Student: The target is a bacterial DUF1122 domain-containing protein: MRLSKTTIDDLRSRLREGTEWGEGRFYAVKVKVGRFAEEEDFVMVLEDKHILTVKLFYGREPYWKPWAELFDIDTSFFESPAEDWLYRLLSDRFDRLFVEYYTDPKTMWELKKGVPVEETRLGKKLRDLGYVRFRDWYIPEGGREGGYKIQAER

The starting design is an 88-residue minibinder: MTLIEAMRRITKRAEEEGFITAEMAEVMNRFTDSVEAGDGSGRSAFSQEDAEDLWRIFIILAEKMADDPDIAAVIEELRRRQEEVAAQ

How does it sit?

Tutor: All structures and binding effects here are computed predictions, not laboratory measurements. The binder's loop from Phe19 to Thr21 follows the target's Pro62 to Lys65 loop. Binder helices 2 and 3 gather around target Phe36 and Trp64, and helix 3 also crosses the target's strands.

Student: True or false: the I20T+M24K variant should outperform the starting design.

Tutor: False, it is predicted to underperform. Binder Ile20 originally touches target Trp64, while binder Met24 lies against target Phe36, Tyr63 and Trp64. The variant has no reliable placement. Polar replacements may suit this aromatic patch poorly.

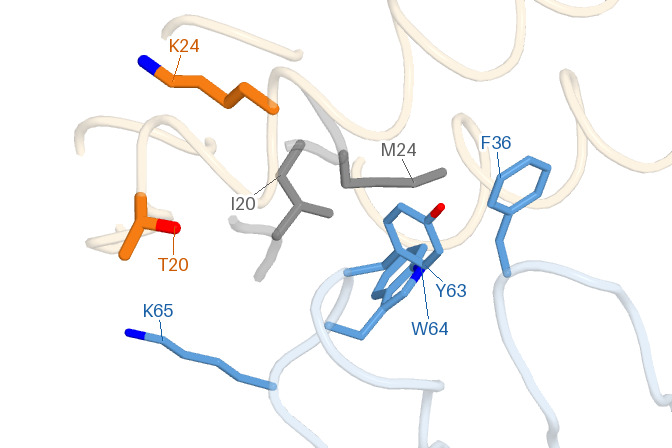
I20T+M24K is overlaid on the earlier pose, with old side chains gray, new ones orange, and target Phe36, Tyr63, Trp64 and Lys65 blue. These views use one predicted model apiece and draw its polar contacts as dashes; the description keeps to bonds found in a majority of the models.

Student: Is binding impaired by D50F+I60T?

Tutor: Yes, predicted binding is impaired. On binder helix 3, Asp50 forms a salt bridge with target Arg35, and Ile60 rests on target Phe57 and Trp67. Losing either the charge or the hydrophobic bulk could hurt, but the new pose is uncertain.

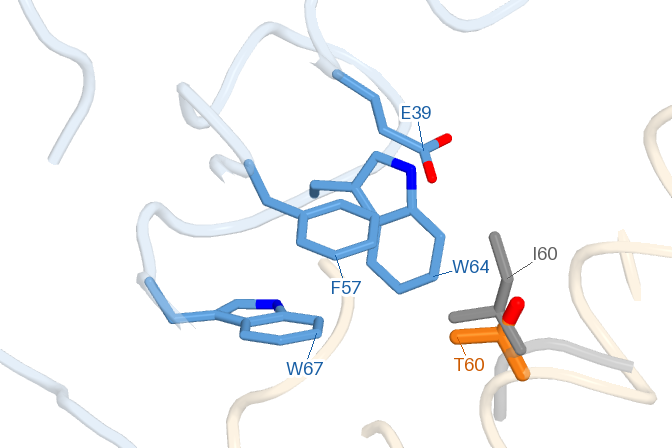
I60T is shown with target Glu39, Phe57, Trp64 and Trp67.

Student: Is M24Y+V27W worth synthesizing for tighter binding?

Tutor: No, it is expected to bind worse. Both original helix 2 residues touch target Phe36. Two large rings may crowd that spot, though there is no dependable pose to confirm it.

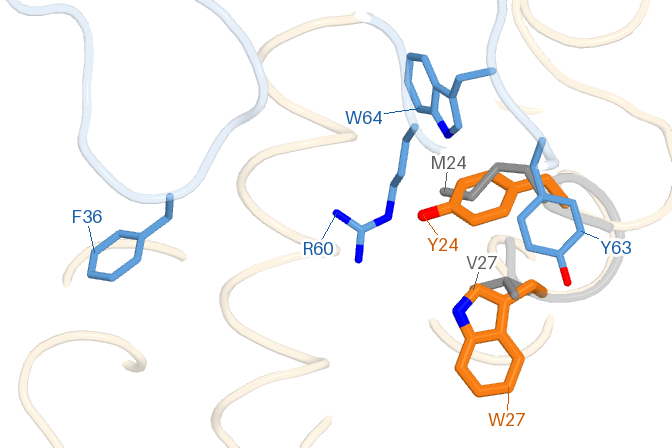
M24Y+V27W appears beside target Phe36, Arg60, Tyr63 and Trp64.

Student: Would you keep E23Q or drop it?

Tutor: Either way; modelled binding hardly shifts. Both side chains lean from helix 2 onto target Pro62, suggesting the charge is dispensable. The starting design remains the running best.

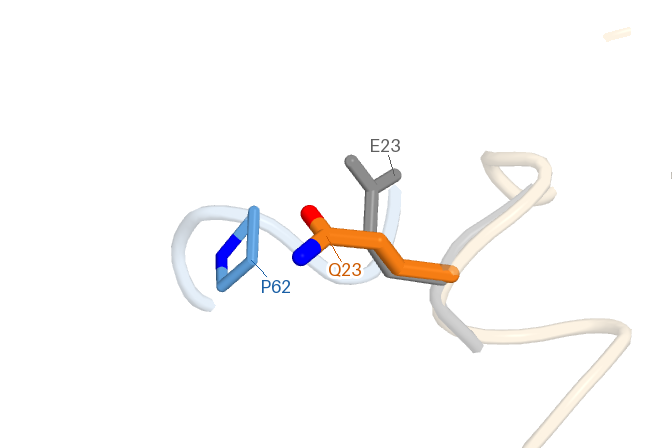
E23Q is shown beside target Pro62.

Student: Can D50E out-bind the running best?

Tutor: No, the prediction is a tie. The longer acid keeps the salt bridge to target Arg35 and also reaches target Phe36, without evident benefit. Ties are not carried forward.

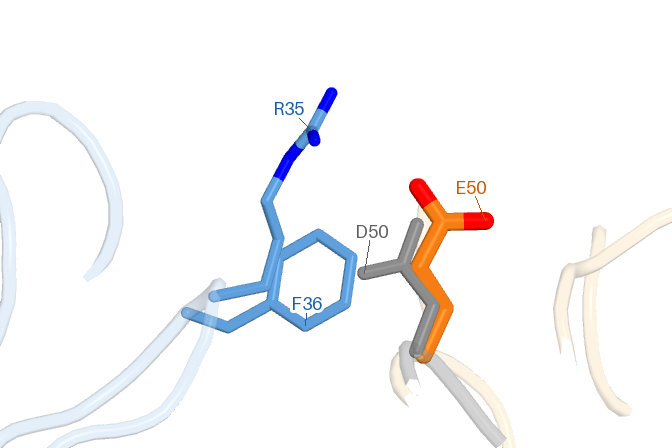
D50E appears with target Arg35 and Phe36.

Student: Is E17Q+L61Q favourable for binding?

Tutor: It is predicted to be neutral. Glu17, on binder helix 1, has a backbone hydrogen bond to target Arg96 and a salt bridge with target Arg135; glutamine only grazes them. On helix 3, Gln61 touches target Trp64 as leucine does. That salt bridge seems optional here.

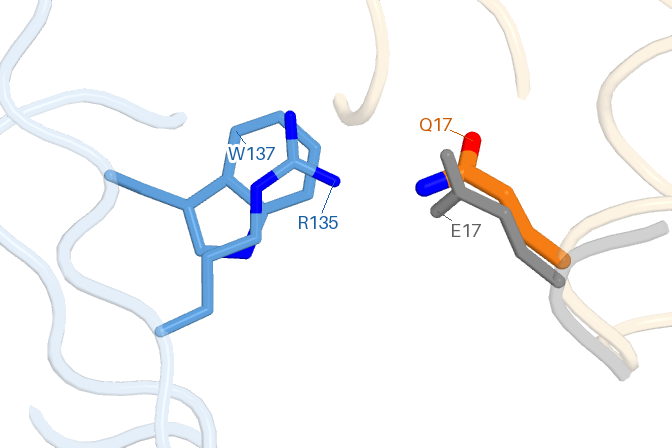
E17Q is shown with target Arg135 and Trp137.

Student: True or false: A66G+D67E should outperform the running best.

Tutor: False, the two are expected to tie. In this binder loop, position 66 gives up target Ile139 and just brushes Pro140, while position 67 trades contact with target Trp137 for a salt bridge to Arg135. Losses and gains may cancel.

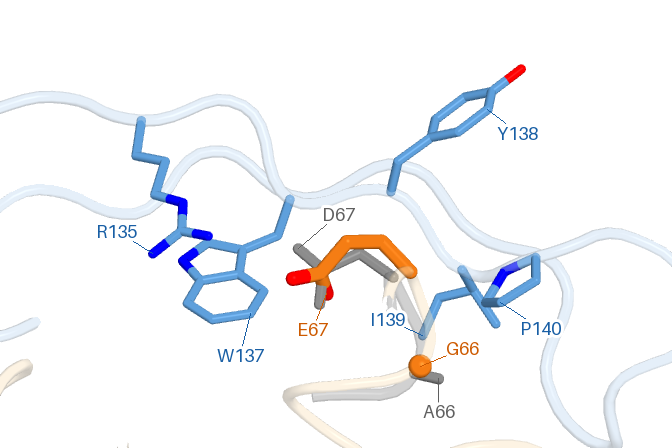
A66G+D67E appears near target Arg135, Trp137, Ile139 and Pro140.

Student: Does E17L+L54Y impair binding?

Tutor: Yes, computed binding weakens. Leucine cannot reproduce binder Glu17's salt bridge, and tyrosine may be too large where Leu54, on binder helix 3, meets target Phe36. With the pose unresolved, either mutation could be responsible.

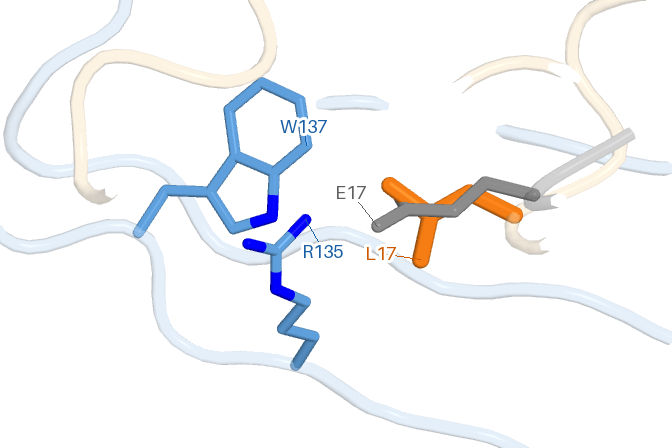
E17L is shown beside target Arg135 and Trp137.

Student: If I want tighter binding, is V27M+D53L worth making?

Tutor: No, it is predicted to bind far worse. Asp53, on binder helix 3, hydrogen-bonds to the backbone of target Arg35 and Phe36, which a leucine side chain cannot do. Methionine also adds length beside target Phe36. No trustworthy pose emerges, so both explanations are inferences.

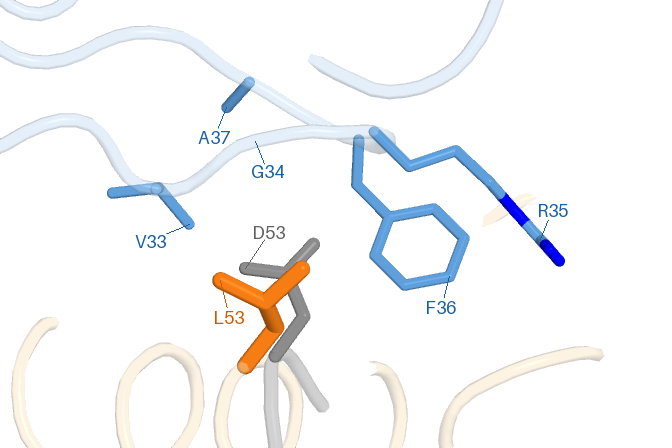
D53L appears alongside target Val33 through Ala37.

Student: Should I keep or drop E17V+T21W?

Tutor: Drop it; modelled binding suffers. Binder Thr21 hydrogen-bonds to the backbone of target Pro62 and Tyr63. Tryptophan replaces its small hydroxyl-bearing side chain with a bulky ring, and valine removes the acid facing target Arg135. Either might explain the decline, as the variant cannot be placed reliably.

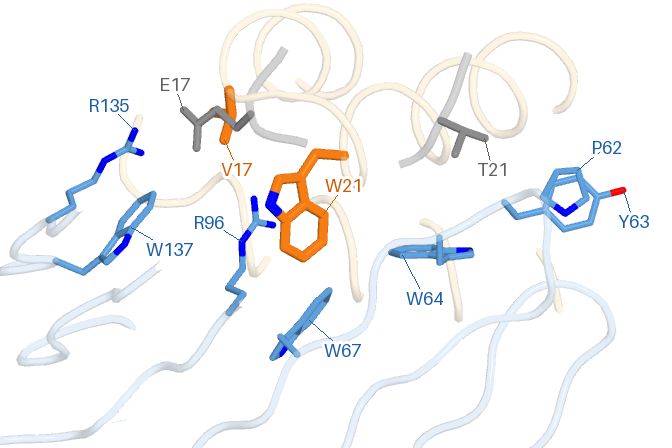
E17V+T21W is overlaid on the earlier pose, near target Pro62, Tyr63, Arg96 and Arg135.

Student: Can D53E out-bind the running best?

Tutor: Yes, it is predicted to. Glutamate keeps the hydrogen bonds to the backbone of target Arg35 and Phe36, adds one to Ala37, and rests against Arg35. Its extra methylene probably lets the carboxylate reach the loop's backbone NH groups more fully. This variant becomes the running best.

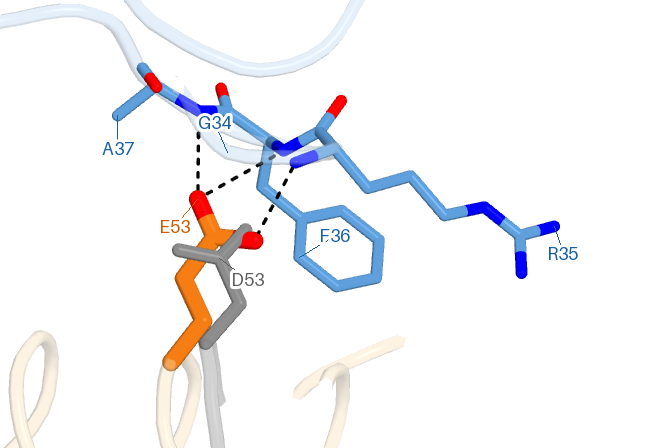
D53E is shown with target Gly34, Arg35, Phe36 and Ala37.

Student: Could you say whether E17V+E53L is favourable?

Tutor: It is strongly unfavourable in the prediction. Both binder acids become hydrocarbon side chains, and no clear pose remains. Losing binder Glu53's hydrogen bonds is a plausible cause, although E17V may contribute.

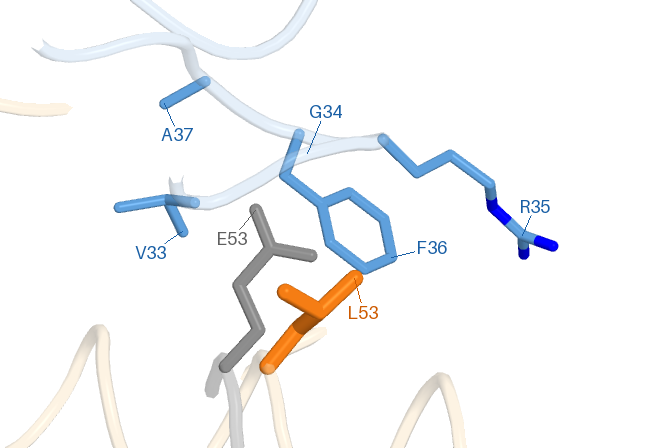
E53L appears alongside target Val33 through Ala37.

Student: True or false: I4V should bind better than the running best.

Tutor: False, they tie in computed binding. Neither side chain at this helix 1 position makes lasting contact with the target, so trimming it probably leaves the interface alone.

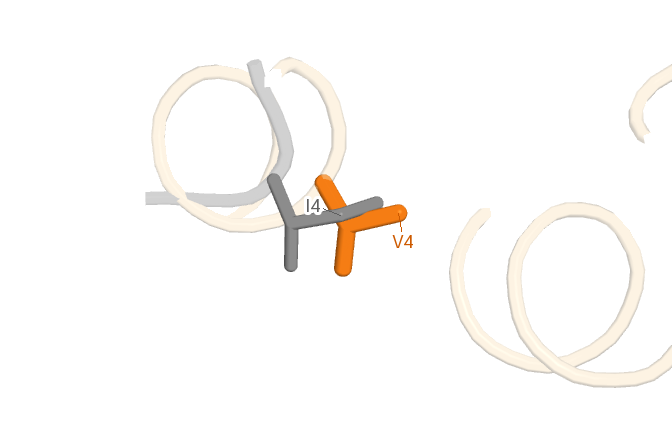
I4V is shown with no target residue close enough to draw.

Student: Is binding impaired by E53I+K64I?

Tutor: Yes, the predicted loss is large. Isoleucine cannot supply binder Glu53's side-chain hydrogen bonds. Lys64, on binder helix 3, lies across target Trp67 and Phe98 and pairs with target Glu69, so a salt bridge goes too. The pose is uncertain, and the two costs cannot be separated.

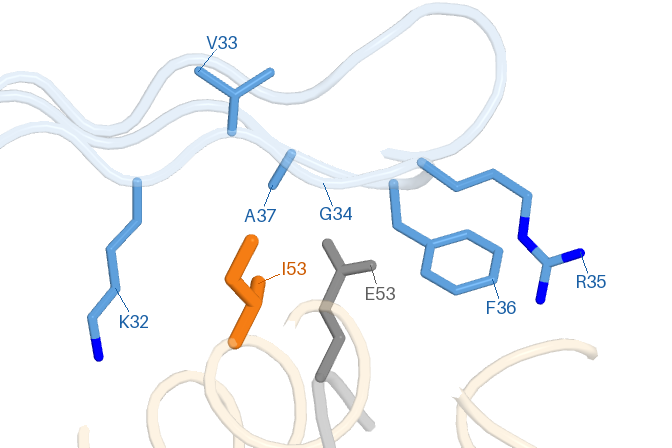
E53I appears alongside target Lys32 through Ala37.

Student: Is V27A+I57E worth synthesizing for tighter binding?

Tutor: Yes, likely so; predicted binding is far better. Ile57, on binder helix 3, touches target Phe36 and Trp64. Glutamate leaves the former but stays against the latter and hydrogen-bonds to it, presumably through the indole NH. The smaller binder Ala27 still touches target Phe36. The new bond, extra room, or both may explain the gain. Both mutations join D53E in the running best.

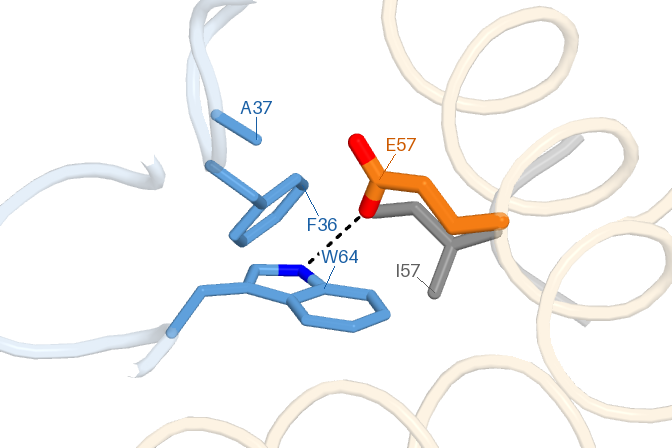
I57E is shown with target Phe36, Ala37 and Trp64.

Student: Would you keep E23N+M24Q or drop it?

Tutor: Drop it; modelled binding suffers badly. Binder Asn23 touches target Pro62 and now Tyr63, and binder Gln24 meets the same three aromatic residues as methionine. The contacts alone do not explain the loss. Partly burying a polar amide among those rings may be costly.

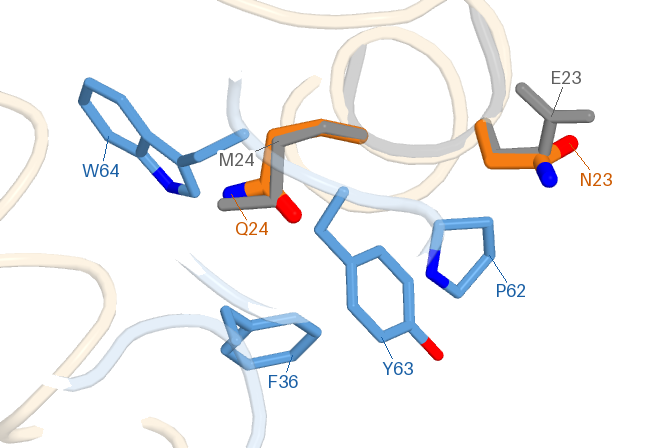
E23N+M24Q appears with target Phe36, Pro62, Tyr63 and Trp64.

Student: Can R56H out-bind the running best?

Tutor: No, a tie is expected. Arg56, on binder helix 3, forms a salt bridge with target Glu39 but sits near target Lys30, Lys32 and Lys55. Histidine hydrogen-bonds to that glutamate instead. Reduced repulsion may offset the lost bridge.

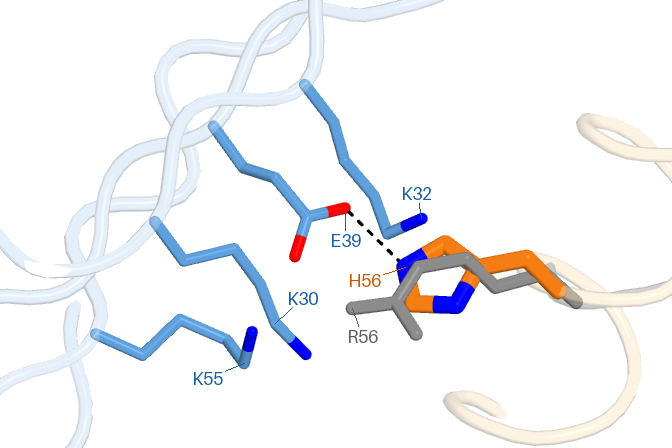
R56H is shown among target Lys30, Lys32, Glu39 and Lys55.

Student: Is F19Q+E63H a favourable change?

Tutor: No, it is predicted to be highly unfavourable. Binder Phe19 nestles against target Trp67, Arg96 and Phe98 and shares a backbone hydrogen bond with target Lys65; glutamine makes only glancing contacts. Binder Glu17 and Glu57 also lose their hydrogen bonds to the target. On helix 3, His63 touches target Glu145 and removes a like-charge pairing, which looks harmless. The missing ring is therefore the likelier cause, though no variant isolates it.

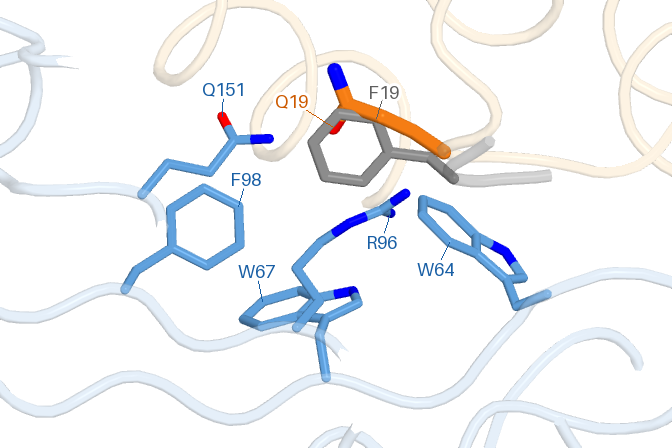
F19Q appears with target Trp64, Trp67, Arg96 and Phe98.

Student: Which design is best overall?

Tutor: The one carrying V27A+D53E+I57E, which has a confidently modelled interface and is predicted to bind far better than the start: MTLIEAMRRITKRAEEEGFITAEMAEAMNRFTDSVEAGDGSGRSAFSQEDAEELWREFIILAEKMADDPDIAAVIEELRRRQEEVAAQ

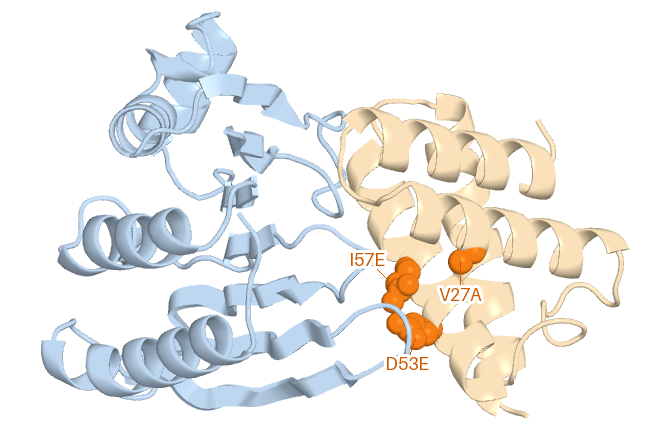
The final complex shows the target in pale blue and the binder in pale orange, with the V27A+D53E+I57E side chains as orange spheres.

Student: So what does this target want from a binder?

Tutor: The predictions favor well-placed hydrogen-bond acceptors amid hydrophobic packing. The clearest case is binder position 53, where glutamate, changed alone, beats aspartate against the backbone of target Arg35 to Ala37. They also favor binder Glu57 against target Trp64 together with a small Ala27 against target Phe36, a gain that belongs to the pair.

Around those, they favor keeping the binder's aromatic Phe19 on the target's strands, its small, hydrogen-bonding Thr21 along the target's loop, and its flexible, nonpolar Met24 among the rings. Binder Leu54, Ile60 and Lys64 also look worth retaining, though all this evidence comes from paired mutations. Binder positions 4, 23, 50 and 56 each tolerate the single mutation tried.

The predictions discourage hydrophobic side chains at binder position 53, lysine or glutamine at 24, loss of the ring at 19, and bulky additions around target Phe36. An aromatic target patch does not simply call for more hydrophobic bulk: a polar group can suit it, apparently when a hydrogen-bond partner is within reach.